User: What surface of the ribonuclease E inhibitor RraB, from Rheinheimera baltica, does this nanobody cover?
Target: QYGSGCETNPRTRRSAPRGESLCLCSLMISSKIDRLANSGIDISGFHELEFEFYVVGKAKLPSLAAEFYHPDNSMRVSTQKHPNGFGYSFRLRIDGILQEKDIAKTLVWLNNVANEHSVILENWRVVQKT
Starting nanobody: QVQLQESGGGLVQPGGSLRLSCAASGLTSDNYVVGWFRQAPGKEREFVAMILLLFDTTDYADSVKGRFTISRDNGKNTVYLQMDSLKPEDTAVYYCAAVEVRPEAILGPEPEVSWGQGTQVTVSS

Co-folded model of the target and the binder:
């Protein structure tokens, strides 16, 4: 999944560039971390990370949530209607570090979960205090 | 640019059927959700049905489950809404809508919903 080129969602891997899914390429991850640092985030240390899935079909929500159930609350999930009026935003919060290798491992895992459930891993972000 | 054209509306008696079509152009991949909303006079536009083209997964408003079916044509960007067992309360203008599912959209332009012009469905005896 990592190499000189950026790989997209497996179903769109050979699609035109305008067909987009979350890019797992190390260059894209590093660029996002650089943008976070330039915005003033202290990229050392632990952060609360939020991963967002785009879900069509209410019935998928319980099964997706079951992938992330853990009694120690290390993985926290929430669901809301998507702001675009279609479907649901399923959000997963976990603690992690802003290192390319660690983010890449998480994105590979989460993209595999997304494909197994026929949902789309849409985005990830750092949860910031307001 | 995504463009959507609805067709198939009309007048039908209660219990009847209609099939709406939404011809979509400008879809560059299967990373789109396409669906239907409807608006009756004096009411807010409400969700009816949707399909995520990448996986052909669907969802429906509770009020239409079991009566309406959304589908797509193989190899074409046409989405259909088959409406069976129609009731007077289904009377509305039906709008096709589409939106791209964009990873990392925070730094680019946010995807906006594209809307068709609407097609009238009237269920009356």
């Amino acid at each position: 999944q990592y190499g000189s080129g950026c790989e997209t969602n497996p179903r769109t891997r050979r699609s035109a560039p305008r067909g987009e899914s979350l890019c797992l390429c190390s260059l894209m991850i590093s660029s996002k971390i650089d943008r976070l640092a330039n915005s003033g985030i202290d990229i050392s240390g632990f952060h609360e990370l939020e991963f967002e899935f785009y879900v069509v079909g209410k019935a998928k929500l319980p099964s997706l949530a079951a992938e992330f159930y853990h009694p120690d609350n290390s993985m926290r999930v929430s669901t809301q209607k998507h702001p675009n009026g279609f479907g649901y935003s399923f959000r997963l919060r976990i603690d992690g570090i802003l290192q390319e290798k660690d983010i890449a491992k998480t994105l590979v895992w989460l993209n595999n979960v997304a494909n197994e459930h026929s949902v789309i891993l849409e985005n990830w972000r750092v949860v910031q205090k307001t | 640019q995504v463009q959507l054209q609805e067709s198939g509306g009309g007048l039908v008696q209660p219990g009847g059927s209609l099939r709406l079509s939404c011809a979509a152009s400008g879809l560059t991949s299967d990373n789109y959700v396409v669906g239907w909303f409807r608006q009756a006079p004096g009411k807010e536009r409400e969700f009816v049905a949707m399909i995520l083209l990448l996986f052909d997964t669907t969802d429906y408003a509770d009020s239409v489950k079991g009566r309406f079916t959304i589908s797509r044509d193989n190899g074409k960007n046409t989405v259909y809404l088959q409406m069976d067992s129609l009731k007077p309360e289904d009377t509305a203008v039906y709008y096709c809508a589409a939106v791209e599912v964009r990873p990392e959209a925070i730094l680019g332009p946010e995807p906006e919903v594209s809307w068709g012009q609407g097609t009238q469905v009237t269920v009356s005896s």

Reply: It covers a largely hydrophobic patch of target strands and loops, including Tyr54, Val56, Phe86 and Ile120, mainly using CDR2 and CDR3. Numbering is sequential along each chain. Structures and binding outcomes here all come from computation, not measurement. Each step is compared with the reference, the best design so far.

User: What does leucine in place of Phe55, in CDR2, do?

Reply: Predicted affinity decreases sharply. The phenylalanine rests against the target's Ser118 and Val119; with leucine, no reliable binding arrangement emerges.

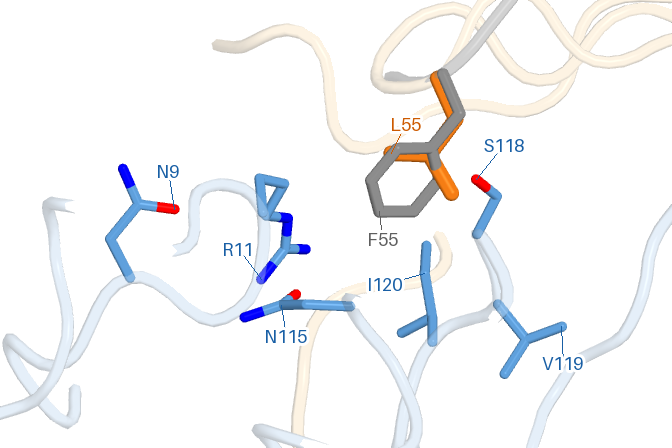
Leucine in place of Phe55 near target Ser118 and Val119, with the old side chain gray, the new one orange and target residues blue. These views use one predicted model apiece and draw its polar contacts as dashes; the discussion ignores those that don't recur across predictions.

User: And tyrosine in place of Leu52, also in CDR2?

Reply: It ranks far lower. Leucine touches the target's Val56 and Ile120, whereas the tyrosine design cannot be placed with confidence. A bulky ring may not fit there.

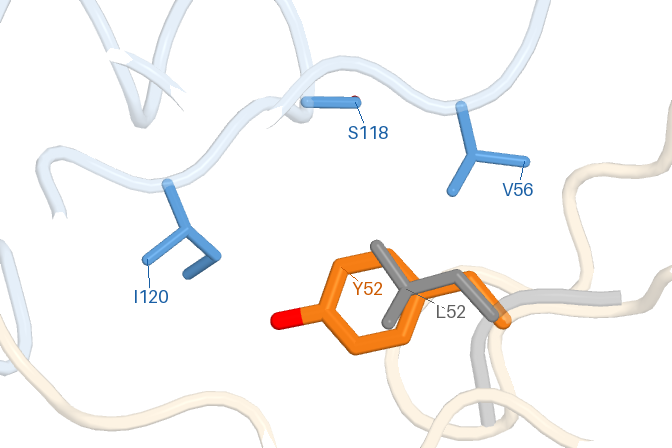
Tyrosine in place of Leu52, with target Val56 and Ile120.

User: What about valine in place of Thr28, in CDR1?

Reply: The ranking is essentially unchanged. The binder shifts, but neither side chain holds a steady contact with the target.

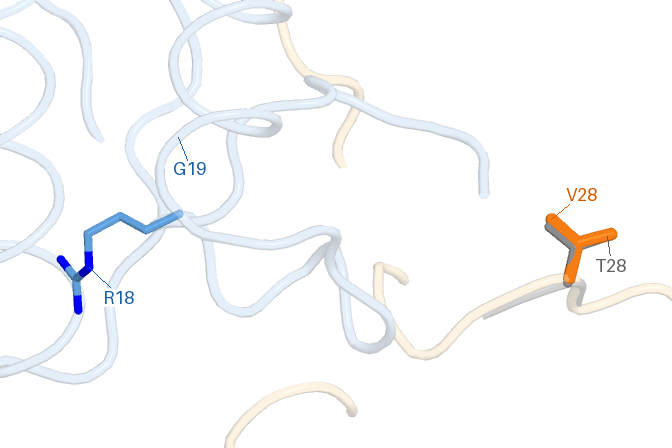
Valine in place of Thr28, with target Arg18 and Gly19.

User: Aspartate in place of Val33, in the same loop?

Reply: There is a large decrease in predicted affinity. Valine lies against the target's Tyr54 and Phe86, and aspartate leaves the complex uncertain. Burying a charge against those rings is probably costly.

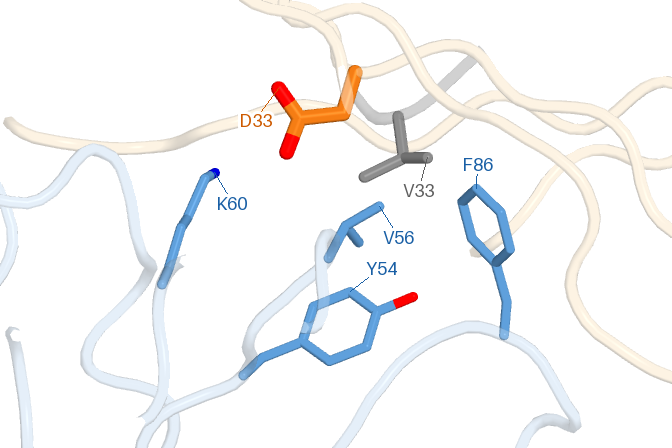
Aspartate in place of Val33, with target Tyr54 and Phe86.

User: How does methionine in place of Phe55 fare?

Reply: It ranks lower. The binder moves, and methionine reaches the target's Ile120 as well as Ser118 and Val119. A flexible chain seems a poor substitute for a flat ring, despite the added contact.

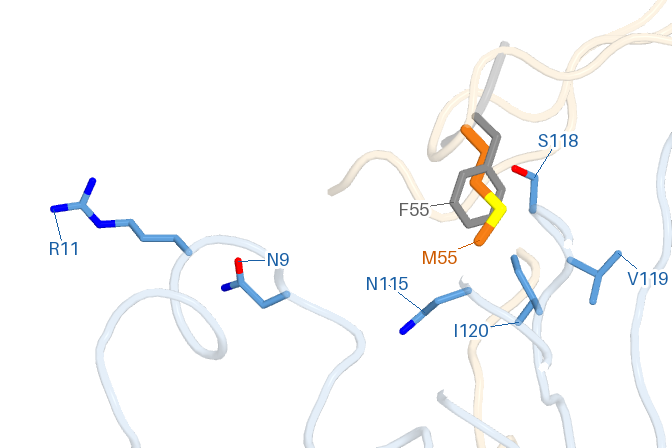
Methionine in place of Phe55, with target Ser118, Val119 and Ile120.

User: And leucine in place of Glu104, in CDR3?

Reply: Predicted affinity increases, and this becomes the reference. Glutamate touches the target's Leu22 and forms a backbone hydrogen bond with Glu122. With the binder repositioned, leucine meets the target's Leu107, Leu121 and Asn123, and its backbone bonds to both Leu121 and Glu122. A nonpolar side chain likely suits these leucines better than a charge.

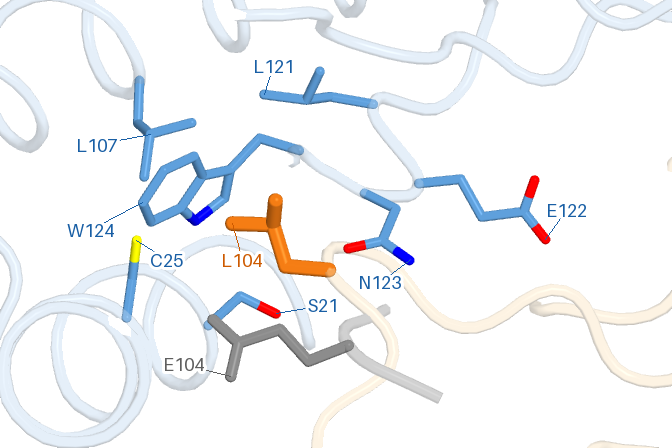
Leucine in place of Glu104, the old binder overlaid on the new pose, with target Leu107, Leu121 and Asn123.

User: What happens with tyrosine in place of Phe55?

Reply: It ranks about level, so phenylalanine stays. Tyrosine keeps the contacts with the target's Ser118 and Val119, adding hydrogen bonds to Asn115 and the Val119 backbone. The ring appears to matter more than those bonds.

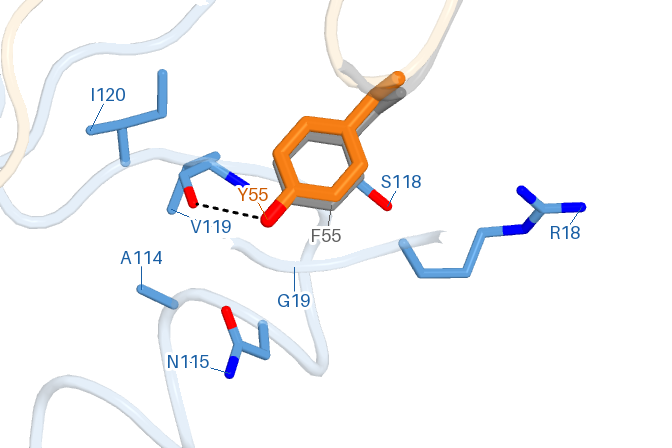
Tyrosine in place of Phe55, with target Asn115, Ser118 and Val119.

User: Arginine in place of Asn31, in CDR1?

Reply: This ranks higher and is carried forward. Asparagine has no steady partner, while the longer, positive arginine forms a salt bridge with the target's Glu20, a plausible source of the gain. The binder also shifts: its Phe55 reaches the target's Arg18 and Gly19, and its Val33 reaches Val56, though its Leu104 loses the backbone bond to Leu121.

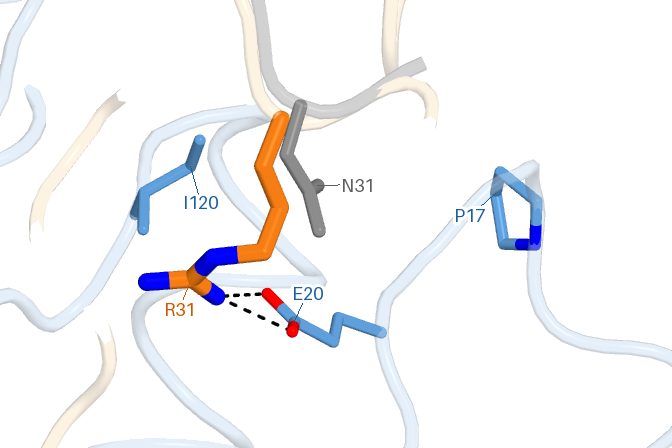
Arginine in place of Asn31, with target Pro17 and Glu20.

User: What about asparagine in place of Arg102, in CDR3?

Reply: Predicted affinity decreases. Arginine lies against the target's Glu122, which the short, neutral asparagine only grazes. Losing a positive charge beside that acid may be the cost.

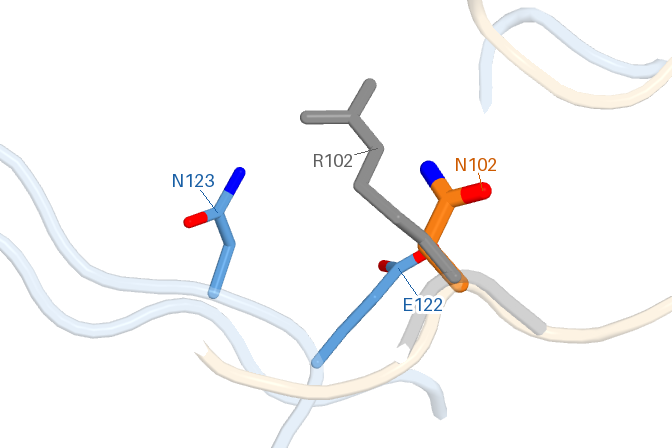
Asparagine in place of Arg102, with target Glu122 and Asn123.

User: And glycine in place of Val99, in the same loop?

Reply: The design ranks lower. Valine presses against the target's Phe86, and glycine hardly reaches it. That probably leaves a gap and may loosen the loop.

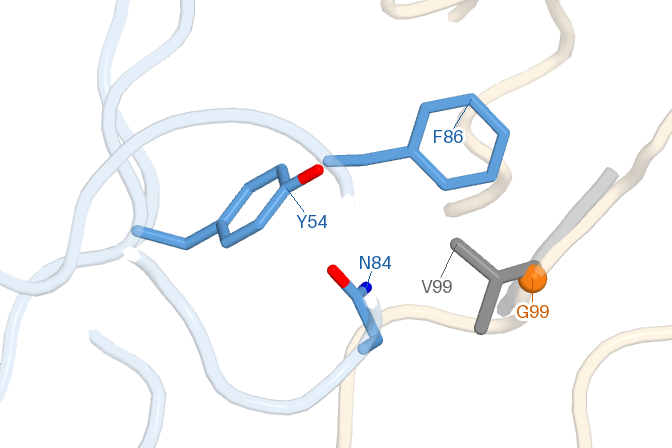
Glycine in place of Val99, with target Asn84 and Phe86.

User: Asparagine in place of Leu104?

Reply: That brings a decrease in predicted affinity. Leucine's contacts with the target's Leu107, Leu121 and Asn123 give way to faint ones with Glu122 and Asn123, and the binder's Arg31 loses its salt bridge. Polar side chains seem ill suited here.

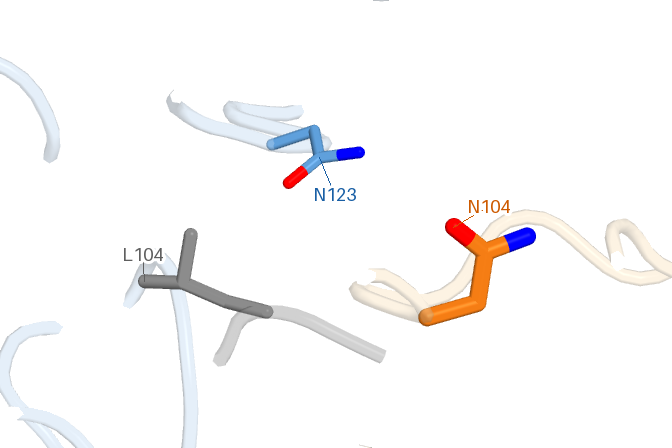
Asparagine in place of Leu104, the old binder overlaid on the new pose, with target Asn123.

User: What does leucine in place of Phe55 do in the current reference?

Reply: It ranks far lower here too. Leucine still touches the target's Gly19, Ser118 and Val119, but loses phenylalanine's contact and backbone hydrogen bond with Arg18. The binder's Leu54 also leaves the target's Ile120. This again suggests a need for an aromatic ring.

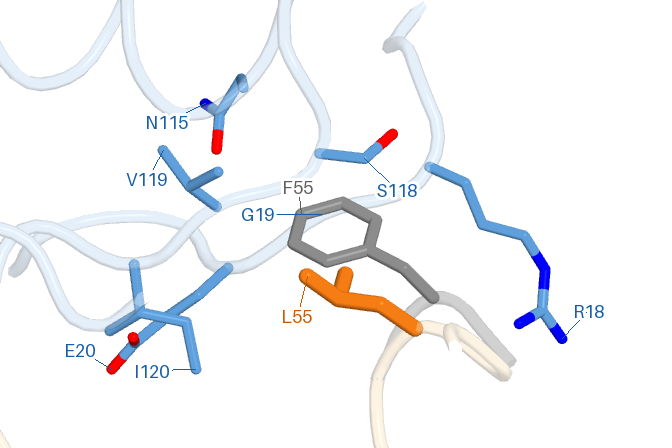
Leucine in place of Phe55, with target Arg18, Gly19, Ser118 and Val119.

User: How about alanine in place of Asp59, in CDR2?

Reply: Predicted affinity decreases. Aspartate sits against the target's Gly57 and hydrogen bonds to the Lys58 backbone. Alanine only brushes Val56 and Gly57, and its methyl cannot make that bond, which likely explains the loss.

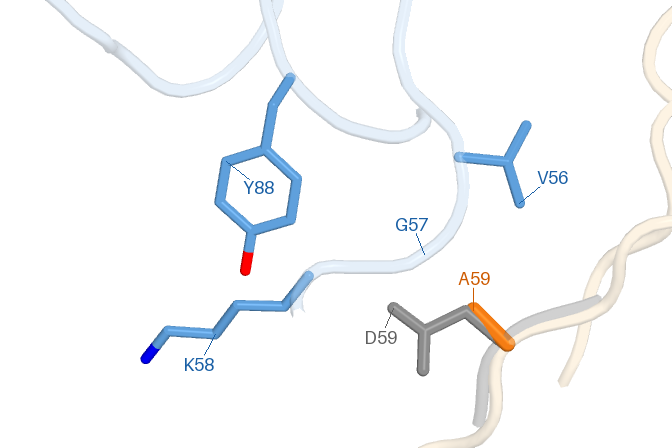
Alanine in place of Asp59, with target Val56, Gly57 and Lys58.

User: Lysine in place of Arg102?

Reply: The ranking holds steady, and arginine stays. Lysine makes only slight contact with the target's Glu122, much like asparagine, so contacts don't explain why it fares better. Keeping the positive charge might.

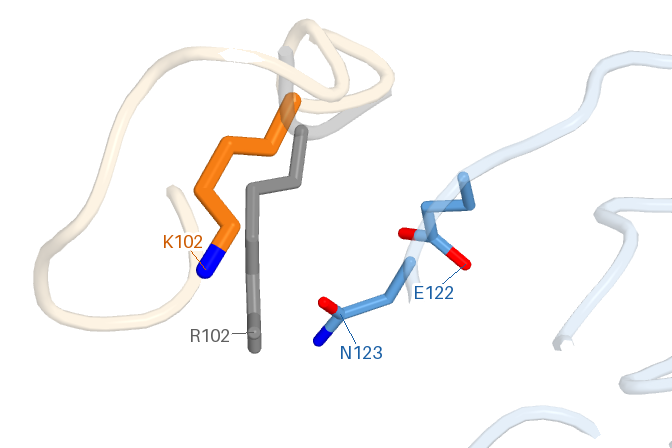
Lysine in place of Arg102, with target Glu122 and Asn123.

User: And phenylalanine in place of Leu104?

Reply: Predicted affinity increases, making this the new reference. The ring keeps leucine's contacts with the target's Leu107, Leu121 and Asn123, and adds Leu22 and Glu122. The binder's Ala105 also gains a backbone hydrogen bond with Glu122, while some other CDR3 contacts lapse. The larger hydrophobic group probably fills this site more fully.

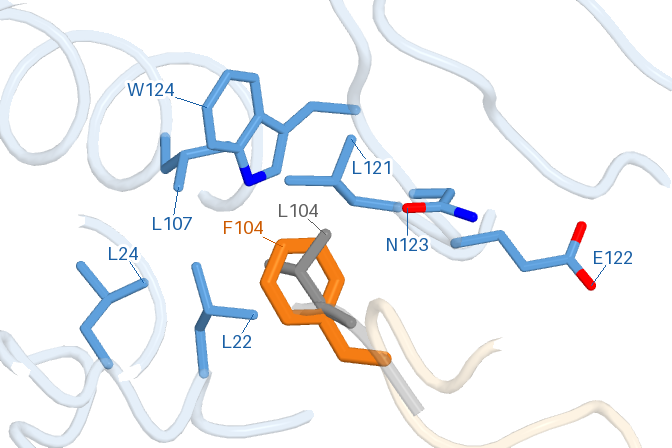
Phenylalanine in place of Leu104, with target Leu22, Leu107, Leu121 and Asn123.

User: What about serine in place of Leu52?

Reply: It ranks much lower. Serine keeps contact with the target's Val56 but not Ile120, and as the binder shifts, its Arg31 parts from the target's Glu20. Together with the tyrosine step, this suggests a site for a medium-sized nonpolar residue.

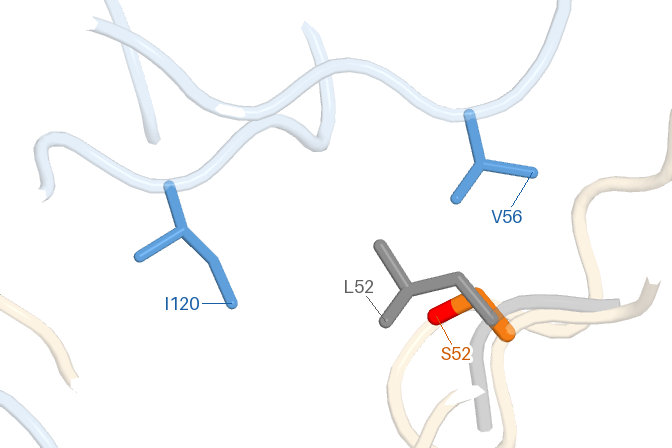
Serine in place of Leu52, with target Val56 and Ile120.

User: Threonine in place of Val101, in CDR3?

Reply: Predicted affinity decreases steeply. Valine touches the target's Tyr54 and Ile120, threonine only Tyr54, and the binder's Arg102 loses a salt bridge with the target's Glu122. The two side chains are similar in shape, so the likely problem is a hydroxyl in nonpolar surroundings.

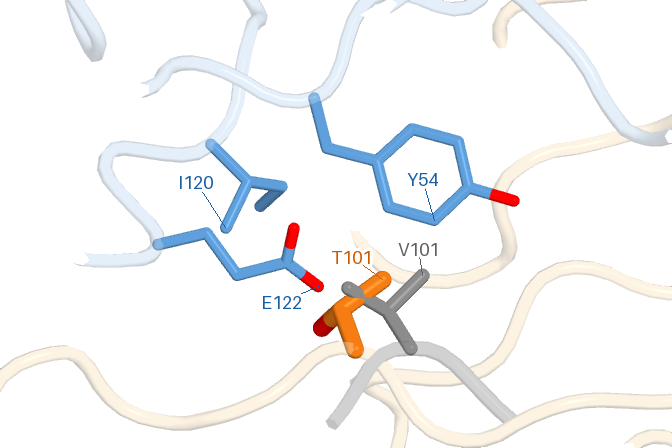
Threonine in place of Val101, with target Tyr54, Ile120 and Glu122.

User: And leucine in place of Glu110, also in CDR3?

Reply: It ranks about the same, so glutamate stays. Both touch the target's Pro83 and Asn84. The swap removes a negative charge near the target's Glu122, with no evident benefit.

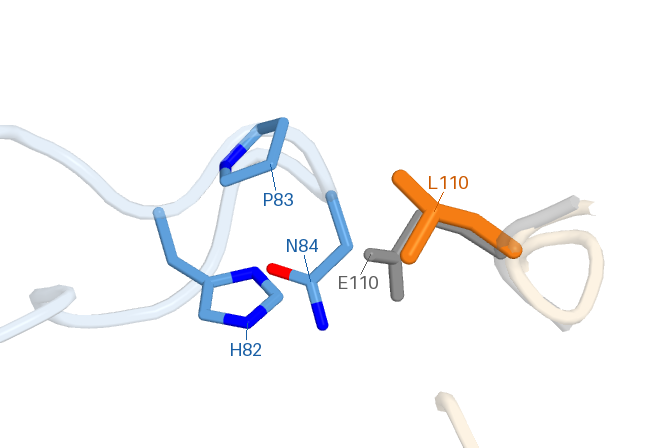
Leucine in place of Glu110, with target Pro83 and Asn84.

User: Which design is best overall?

Reply: The one with arginine in place of Asn31 and phenylalanine in place of Glu104. It ranks far higher than the start, with a confidently modelled interface.
Final nanobody: QVQLQESGGGLVQPGGSLRLSCAASGLTSDRYVVGWFRQAPGKEREFVAMILLLFDTTDYADSVKGRFTISRDNGKNTVYLQMDSLKPEDTAVYYCAAVEVRPFAILGPEPEVSWGQGTQVTVSS

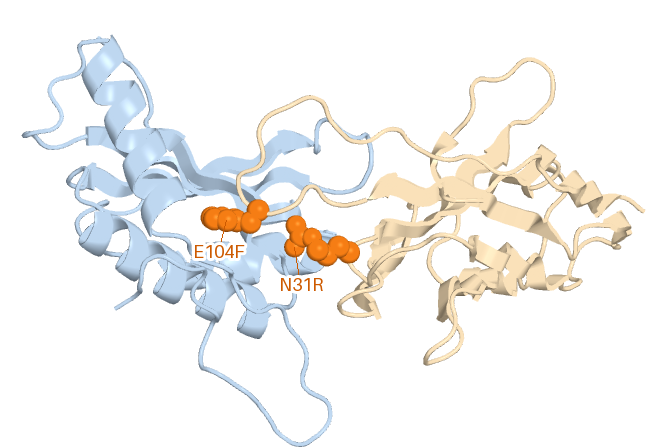
The whole final complex, target pale blue and binder pale orange, with side chains that differ from the start as orange spheres.

User: So what does this target want from a binder?

Reply: The predictions favor a nonpolar center, with the binder's Val33, Leu52, Val99 and Val101 covering the target's Tyr54, Val56, Phe86 and Ile120. They also favor an aromatic ring at binder position 55, against the target's Ser118 and Val119, and a large hydrophobic side chain at binder position 104, among the target's Leu22, Leu107 and Leu121. Phenylalanine is the best of those tried at 104.

Around that center, they favor polar partners: Arg31 for the target's Glu20, arginine or lysine at 102 near its Glu122, and Asp59 for its Lys58 backbone. Binder positions 28 and 110 tolerate the swaps tried. The changes to avoid are charges or hydroxyls in the center, a much larger or smaller residue at 52, glycine at 99, losing the ring at 55, and a polar side chain at 104.